# Shaping an antibody Fv against a glutaredoxin

Our starting design was an antibody Fv, a heavy chain (HC) paired with a light chain (LC), directed at a glutaredoxin from unclassified Straboviridae.

Target sequence: MFTVYGYEPSVYNCPPCNNSKRLLDAQQQEYDFVSVAKTKDATGAPVLDESVVGKLESLLGTRRMTMPQIFHNGKHVGGFDQLRDYVRTIK

Starting design: VH: QVQLVQSGAEVKKPGASVKLSCKASGYTFTYHYIHWVRQAPGQSLEWLGWINPDNGVTQYSQKFQDRVTITRDTSARTSYMELSSLRSGDTAVYFCARRIFGDFHPALAYWGKGTLVTVSS VL: DIQMTQSPDSLAVSLGERATINCKSSQSLSGSDGNRQSLAWYQQKPGQPPKVLIYWVSKRESGVPDRFSASGSGTDFTLTISSLQAADVAVYYCHQYYNGRRTFGQGTKVEIK

In silico complex, binder last:
């Protein structure tokens, strides 16, 4: 079971987030999607959800992160490039 | 509150098909997979498959993949499971279920009450 | 699909005694690092849907009593009820969720001796 942290498409266009979901769908893998932003401001910029970002920071041990951040069964996989390599190892 | 409300009991003859429904409420329907699980009387639980309601992508048990079809209607917030070419061994209670969201929680924790399907000649 | 095999099929245990249920998977349920394994235990009482007790091998679900514990690694897993109570009479299932398809063991019926 996977978890994908990323941007909800209605809030921010994140191609690697979308590619990750598409890859997991193609691999017929069950996943949750958790958006790091639920709204956007008047300029159209995403407003980060501090509770979600705070949890990610706790899981990763750093504030410096890009999206997506992907987990398999609670283990950190990385972003889309890492996911692409990772799905080859789970038969 | 999360609720999964299932359709009523069905009696079918061998060779027929059955289509069961599971109506969801208390959450955003497209955000959470629906699983289908059956249990014959006195027998084990058997996972049939899941659907991602957002896009209709499914995964099926290898045992049932040739006979089961899981679909959804997002406007009705309802998932359907159809089992074809029924035989007496398909007599069972059919459940729909949903996972708890968050914290990498894998468990099916919200269950419908189940629908009894009886296959008899 | 990953086959899940439980033993015994049924178990009679005196009140206050230990009940032990084994589960074996047809392949390893370990992730690439081996630290988190895709196994859960469910309890089912007559006329009810299953209820999750334990997931990730040993993590107890909220509200599940301390007398329920579980362990295991690779392909071999164990559920233990340290002191059986009347409320624990049920069928217990192991369940795997590793590879996008889920399977249950055949179940173990626990009864009071």
């Amino acid at each position: 079971m996977f978890t994908v942290y990323g941007y909800e498409p209605s809030v921010y266009n994140c191609p690697p987030c979308n590619n990750s979901k598409r890859l997991l769908d193609a691999q017929q893998q069950e996943y949750d999607f958790v958006s790091v932003a639920k709204t956007k401001d008047a300029t159209g910029a995403p407003v980060l959800d501090e509770s979600v970002v705070g949890k990610l920071e706790s899981l990763l041990g750093t504030r410096r992160m890009t999206m997506p951040q992907i987990f398999h069964n609670g283990k950190h996989v990385g972003g889309f490039d890492q996911l692409r390599d990772y799905v080859r190892t789970i038969k | 509150q999360v609720q999964l409300v299932q359709s009523g009991a069905e009696v079918k003859k061998p060779g027929a098909s059955v289509k069961l429904s599971c109506k969801a409420s208390g959450y955003t329907f497209t955000y959470h997979y629906i699983h289908w699980v059956r249990q014959a009387p006195g027998q084990s639980l058997e996972w049939l498959g899941w659907i991602n309601p957002d896009n209709g992508v499914t995964q099926y048990s290898q045992k049932f993949q040739d006979r089961v079809t899981i679909t959804r209607d997002t406007s009705a917030r309802t998932s359907y499971m159809e089992l074809s070419s029924l035989r007496s061994g398909d007599t069972a209670v059919y459940f729909c279920a949903r996972r708890i969201f968050g914290d990498f929680h894998p468990a099916l924790a919200y269950w419908g009450k189940g629908t009894l399907v009886t296959v008899s000649s | 699909d990953i086959q899940m095999t439980q033993s015994p099929d049924s178990l009679a245990v005196s009140l206050g005694e230990r009940a032990t249920i084994n589960c074996k998977s047809s392949q390893s349920l370990s992730g690439s690092d081996g630290n988190r394994q895709s196994l859960a235990w469910y309890q089912q009482k007559p006329g009810q849907p299953p209820k999750v007790l334990i997931y990730w091998v040993s993590k107890r679900e909220s509200g599940v009593p301390d007398r329920f514990s579980a362990s295991g690694s690779g392909t071999d897993f164990t559920l233990t009820i340290s002191s059986l109570q009347a409320a624990d009479v049920a069928v217990y299932y192991c369940h795997q969720y590793y590879n996008g398809r889920r399977t249950f063991g055949q179940g173990t019926k626990v009864e009071i001796k």

Numbering runs sequentially along each chain, and residues without an HC or LC label belong to the target. All structures and binding effects here were predicted by computation, and none was measured.

The HC covered the stretch from Asp25 to Val34, with HC Arg99 pairing with Glu30 and Asp32, while HC Phe104 lay against Thr3, Leu59, Phe71 and Gly74. The LC reached Gln29, Glu30, Asn73 and Lys75. Each step was made on, and compared with, the best design so far, which we call the template.

## 1. HC G102F

We began with HC G102F in CDR-H3, and predicted binding was far weaker. Glycine had only grazed Asp32, and phenylalanine left no reliable pose. The loop may have needed glycine's flexibility or lacked room for a ring. We kept the template.

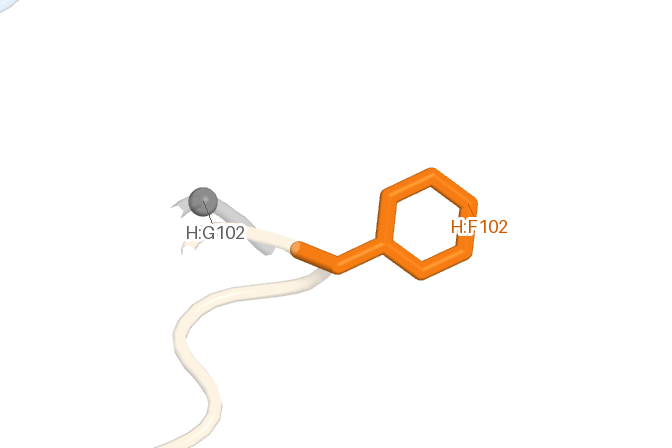
HC G102F, with no target residue close enough to draw; close-ups show old side chains in gray, new ones in orange and target residues in blue. These views use one predicted model apiece and draw its polar contacts as dashes; some don't hold up in repeat predictions, and the text doesn't count them.

## 2. HC R99T and F104P

Together, HC R99T and F104P in CDR-H3 had a strongly negative predicted effect. The arginine had touched Met1 and formed salt bridges with Glu30 and Asp32, while the phenylalanine had covered the patch around Leu59 and Phe71. The variant could not be placed confidently and was dropped, with either replacement possibly responsible.

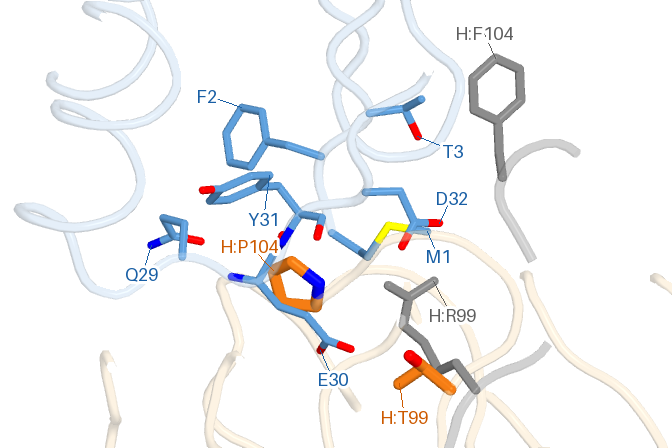
HC R99T and F104P on the earlier pose, near Met1, Thr3, Glu30 and Asp32.

## 3. HC R99N

On its own, HC R99N was predicted to be very harmful. Asparagine is polar but short and neutral, so it could not reproduce arginine's salt bridges to Glu30 and Asp32. No dependable pose emerged, and arginine stayed.

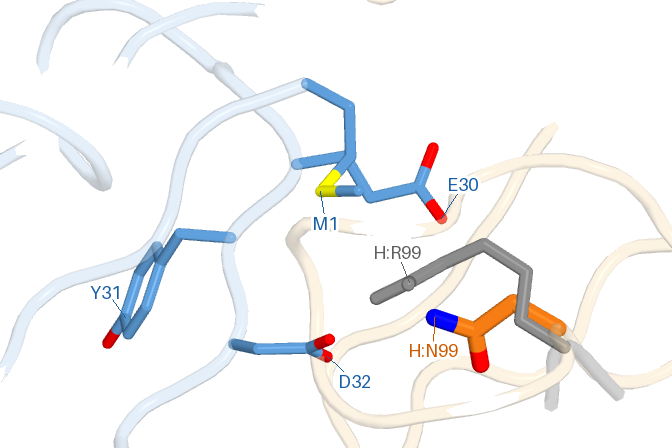
HC R99N on the earlier pose, beside Met1, Glu30 and Asp32.

## 4. HC R99Y

With HC R99Y, predicted binding was much weaker. Tyrosine offered bulk and a hydroxyl, yet the pose became uncertain. Size apparently could not substitute for positive charge beside these acidic residues, and the template stood.

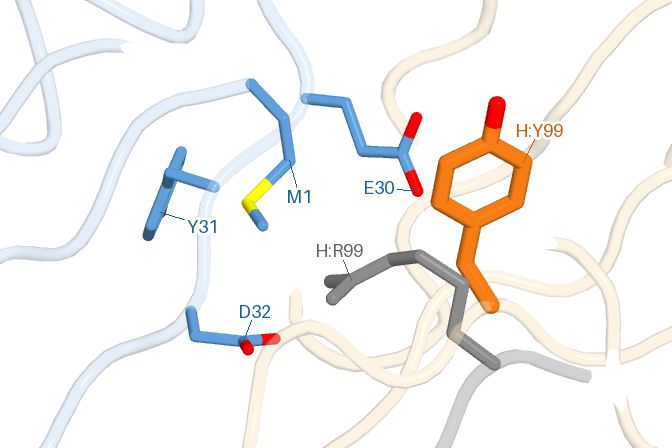
HC R99Y on the earlier pose, with Met1, Glu30 and Asp32.

## 5. HC R99I and F101M

The predicted effect of HC R99I with F101M was sharply negative. Isoleucine removed the charge facing Glu30 and Asp32, and methionine replaced a CDR-H3 ring resting on Asp32 and Val34. We discarded the pair, which gave no trustworthy pose. The lost charge could explain that, leaving methionine's role unknown.

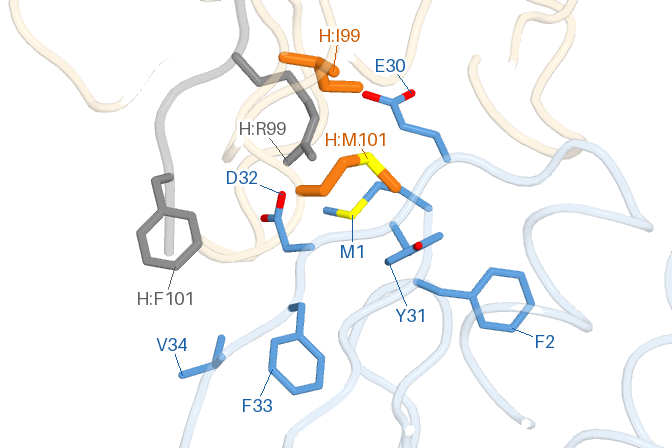
HC R99I and F101M on the earlier pose, along Glu30, Asp32 and Val34.

## 6. LC N35A

In CDR-L1, LC N35A made predicted binding stronger. Asparagine had held no stable contact, and alanine merely brushed His72, Asn73 and Lys75. Elsewhere, however, LC Asp33 gained packing and a hydrogen bond with Tyr86, and HC Tyr33 bonded to the Gln29 backbone. Perhaps the smaller side chain let the loop settle closer. This became the template.

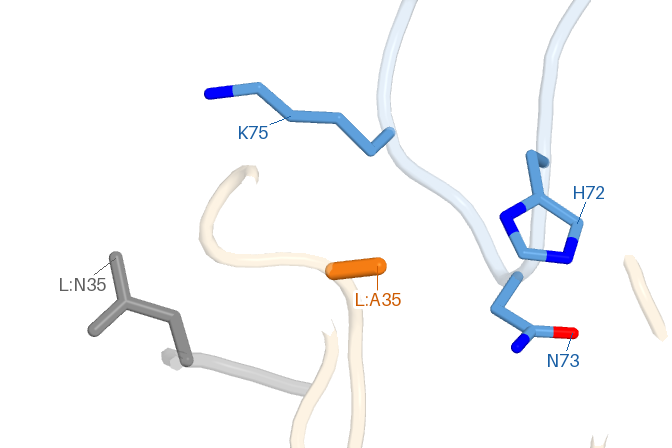
LC N35A near His72, Asn73 and Lys75, with the old binder laid onto the new pose.

## 7. HC F101M and F104N

Combining HC F101M and F104N was predicted to be very harmful. Both CDR-H3 rings went, one from beside Val34 and the other from the Leu59 and Phe71 patch, and no convincing pose remained. Polar asparagine seemed a poor match for that greasy patch, although the replacements could not be judged separately. Neither was kept.

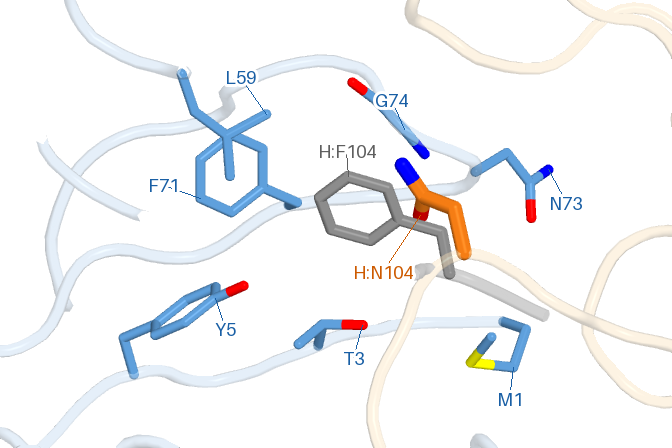
HC F104N on the earlier pose, facing Thr3, Leu59, Phe71 and Gly74.

## 8. HC I100V

HC I100V was predicted to be harmless. Neither isoleucine nor the slightly smaller valine made lasting target contact from this CDR-H3 position, which probably explains the indifference. We retained isoleucine.

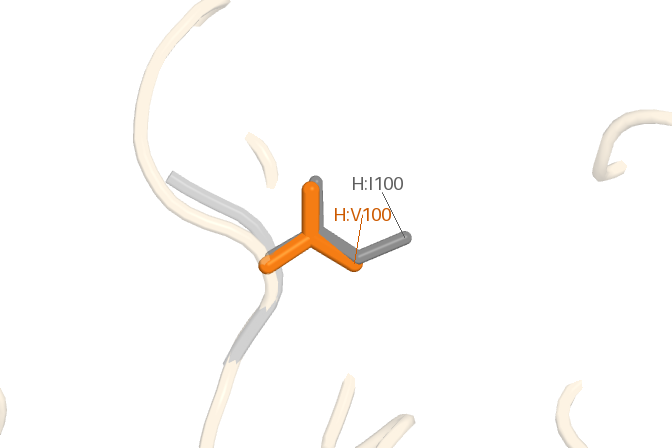
HC I100V, with no target residue near enough to draw.

## 9. LC A35T

Back in CDR-L1, LC A35T had a negative predicted effect. Threonine pressed against Lys75, which alanine had only brushed, but LC Asp33 lost its packing and hydrogen bond with Tyr86. The branched side chain may have nudged the loop out of place, so alanine remained.

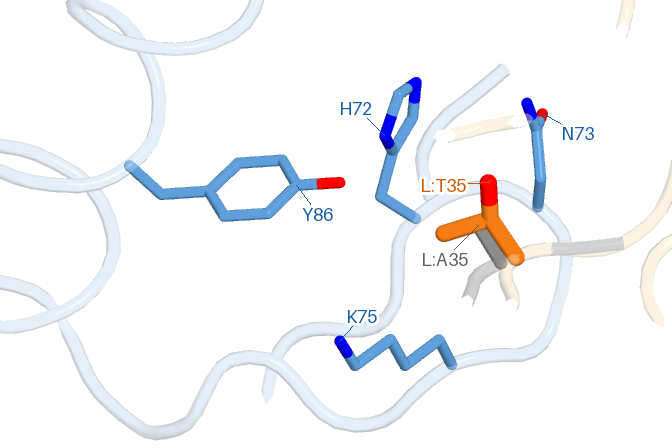
LC A35T among His72, Asn73, Lys75 and Tyr86.

## 10. HC Y33Q

Predicted binding was far weaker after HC Y33Q in CDR-H1. The tyrosine had lain against the target's Glu30 and Tyr31 and hydrogen-bonded to the Gln29 backbone. Glutamine could offer hydrogen bonds but no flat aromatic face, a plausible reason why the pose became unreliable. The template was unchanged.

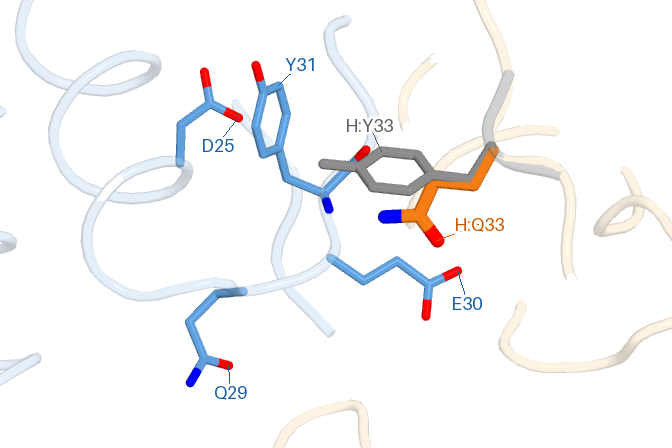
HC Y33Q on the earlier pose, beside the target's Gln29, Glu30 and Tyr31.

## 11. LC S38D

LC S38D, in CDR-L1, was predicted to be severely harmful. Serine had hydrogen-bonded to Asn73, whereas aspartate yielded no credible pose. A larger, charged group may have been hard to accommodate where a small hydroxyl had fitted. Serine stayed.

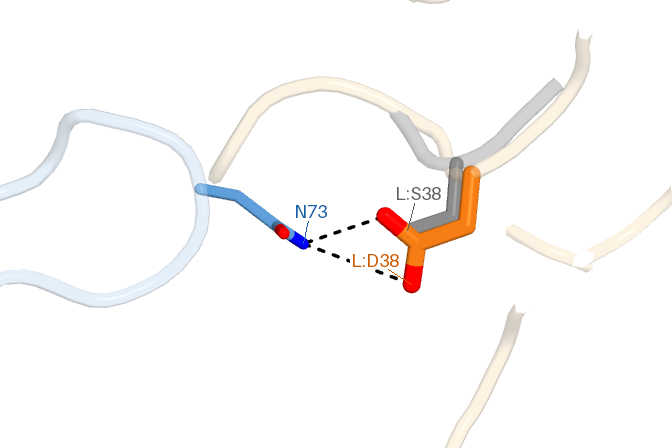
LC S38D next to Asn73.

## 12. LC G31Y

For LC G31Y, also in CDR-L1, the predicted effect was positive. Glycine had made no consistent contact, while tyrosine rested on His72, plausibly covering unused surface. Other contacts shifted too: HC Asn52 switched its hydrogen bond from Asp25 to the target's Tyr31, and LC Arg36 rearranged its bond to Asn73 and left Gly74. We adopted this as the template.

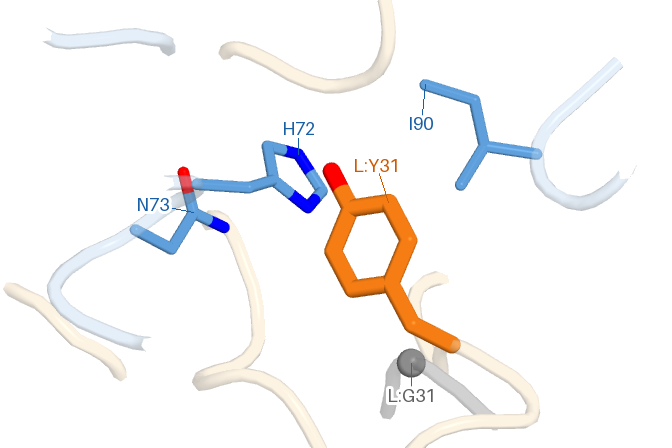
LC G31Y with His72, Asn73 and Ile90.

## 13. HC D54K and R99K

HC D54K and R99K together were predicted to be helpful. In CDR-H2, lysine replaced an aspartate with no regular partner and formed a salt bridge with Glu8. In CDR-H3, HC Lys99 kept Met1 and the Asp32 salt bridge but gave up Glu30 and a bond to the target's Tyr31 backbone. HC Phe101 gained contact with Phe33, and the HC Gly102 backbone bonded to Asp32.

Positive charge seemed to suit this acidic face, though neither replacement could take the credit alone. Both entered the template.

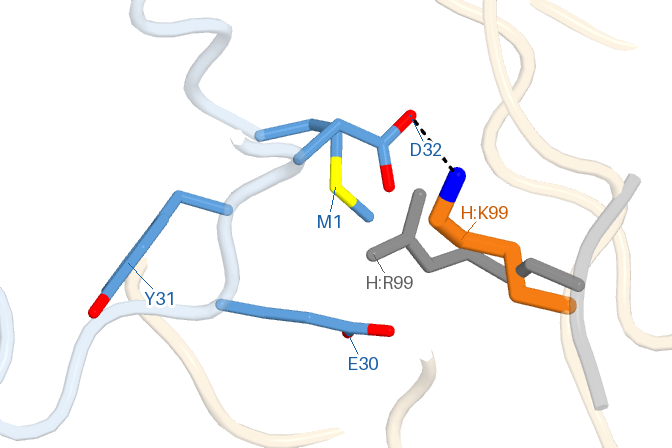
HC R99K beside Met1, Glu30 and Asp32.

## 14. LC D33S and Y98F

With LC D33S and Y98F, predicted binding was essentially unchanged. Serine preserved the CDR-L1 aspartate's packing and hydrogen bonds with Lys75 and Tyr86, suggesting that the charge was dispensable. In CDR-L3, phenylalanine skimmed Ile90 as tyrosine had, and LC Asn99 gained a bond to Gln29. Neither replacement was carried forward.

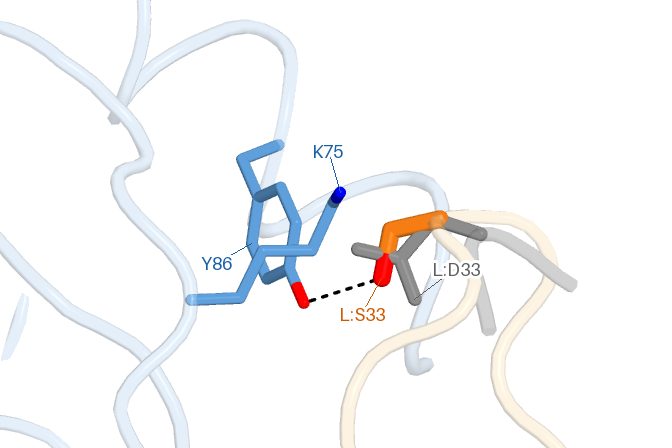
LC D33S against Lys75 and Tyr86.

## 15. HC Y33F

The predicted effect of HC Y33F was neutral. Phenylalanine lost the hydrogen bonds to the target backbone at Gln29 and Tyr31 but still lay on Glu30 and Tyr31, while LC Asn99 gained a bond to Gln29. Taken with the glutamine result, this suggested that the ring mattered more than the hydroxyl. We kept tyrosine.

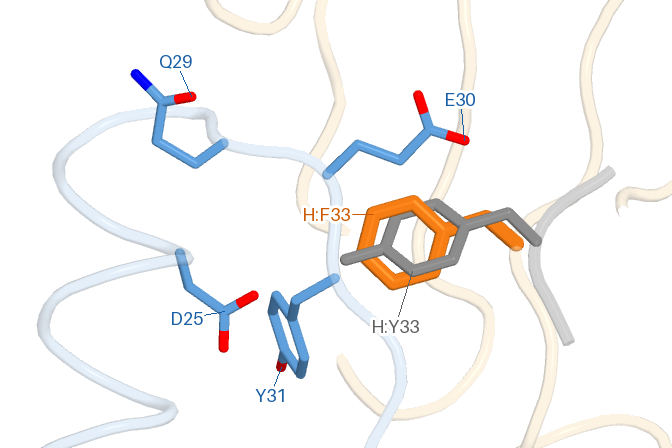
HC Y33F beside the target's Gln29, Glu30 and Tyr31.

## 16. LC A35G

LC A35G made little difference to predicted binding. Alanine by now rested on Lys75, and glycine only just reached it. Since asparagine and threonine had each fared worse than alanine, smallness probably mattered more than this contact. Alanine remained.

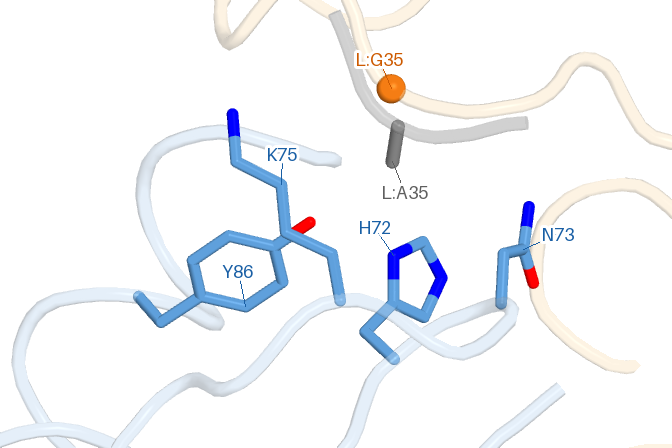
LC A35G near His72, Asn73, Lys75 and Tyr86.

## 17. HC G102E and LC R36L

Pairing HC G102E with LC R36L made predicted binding much weaker. The Fv adopted a different pose: HC position 102 lost its backbone bond to Asp32 and only grazed Gln27, while LC position 36 left Asn73 for Arg22. Glutamate may have been repelled by Asp32, but either replacement could have caused the shift. Both were set aside.

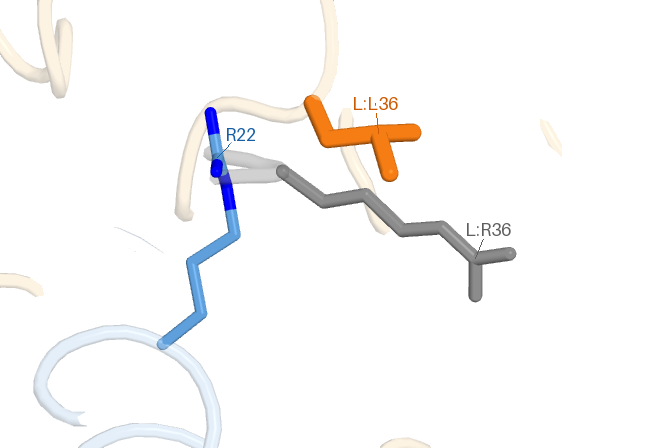
LC R36L near Arg22, with the old binder laid onto the new pose.

## What this target wants

The best design came from step 13 and carried LC N35A, LC G31Y, HC D54K and HC R99K. Its predicted binding was far stronger than the starting design's, with a confidently modelled interface.

Final design: VH: QVQLVQSGAEVKKPGASVKLSCKASGYTFTYHYIHWVRQAPGQSLEWLGWINPKNGVTQYSQKFQDRVTITRDTSARTSYMELSSLRSGDTAVYFCARKIFGDFHPALAYWGKGTLVTVSS VL: DIQMTQSPDSLAVSLGERATINCKSSQSLSYSDGARQSLAWYQQKPGQPPKVLIYWVSKRESGVPDRFSASGSGTDFTLTISSLQAADVAVYYCHQYYNGRRTFGQGTKVEIK

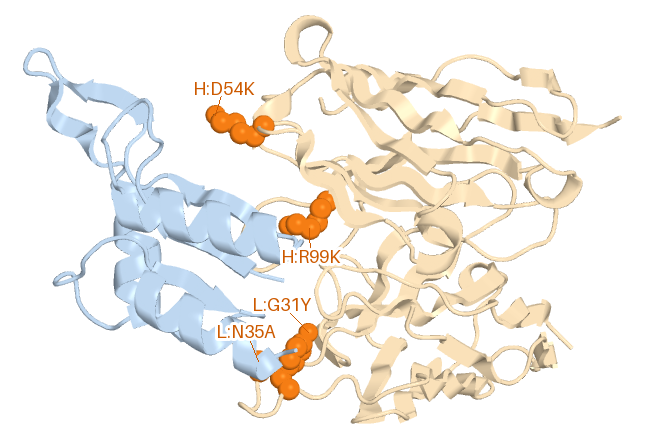
The whole final complex, with the target pale blue, the binder pale orange and side chains that differ from the start as orange spheres.

On the acidic face, the predictions favored a positive side chain at HC 99 for Asp32 and an aromatic ring at HC 33, with lysine at HC 54 reaching Glu8 as part of a helpful pair. HC His35 and LC Arg102 held Glu30, and HC Asp103 paired with Lys55, though these went untested. The phenylalanines at HC 101 and 104 covered hydrophobic surface and looked worth keeping, although neither was replaced alone.

Around His72 to Lys75, the predictions favored tyrosine at LC 31, a small hydrogen-bonding partner for Tyr86 at LC 33, alanine or glycine at LC 35 and serine at LC 38. They argued against neutral residues at HC 99, losing the ring at HC 33, bulk in place of HC Gly102, larger side chains at LC 35 and aspartate at LC 38.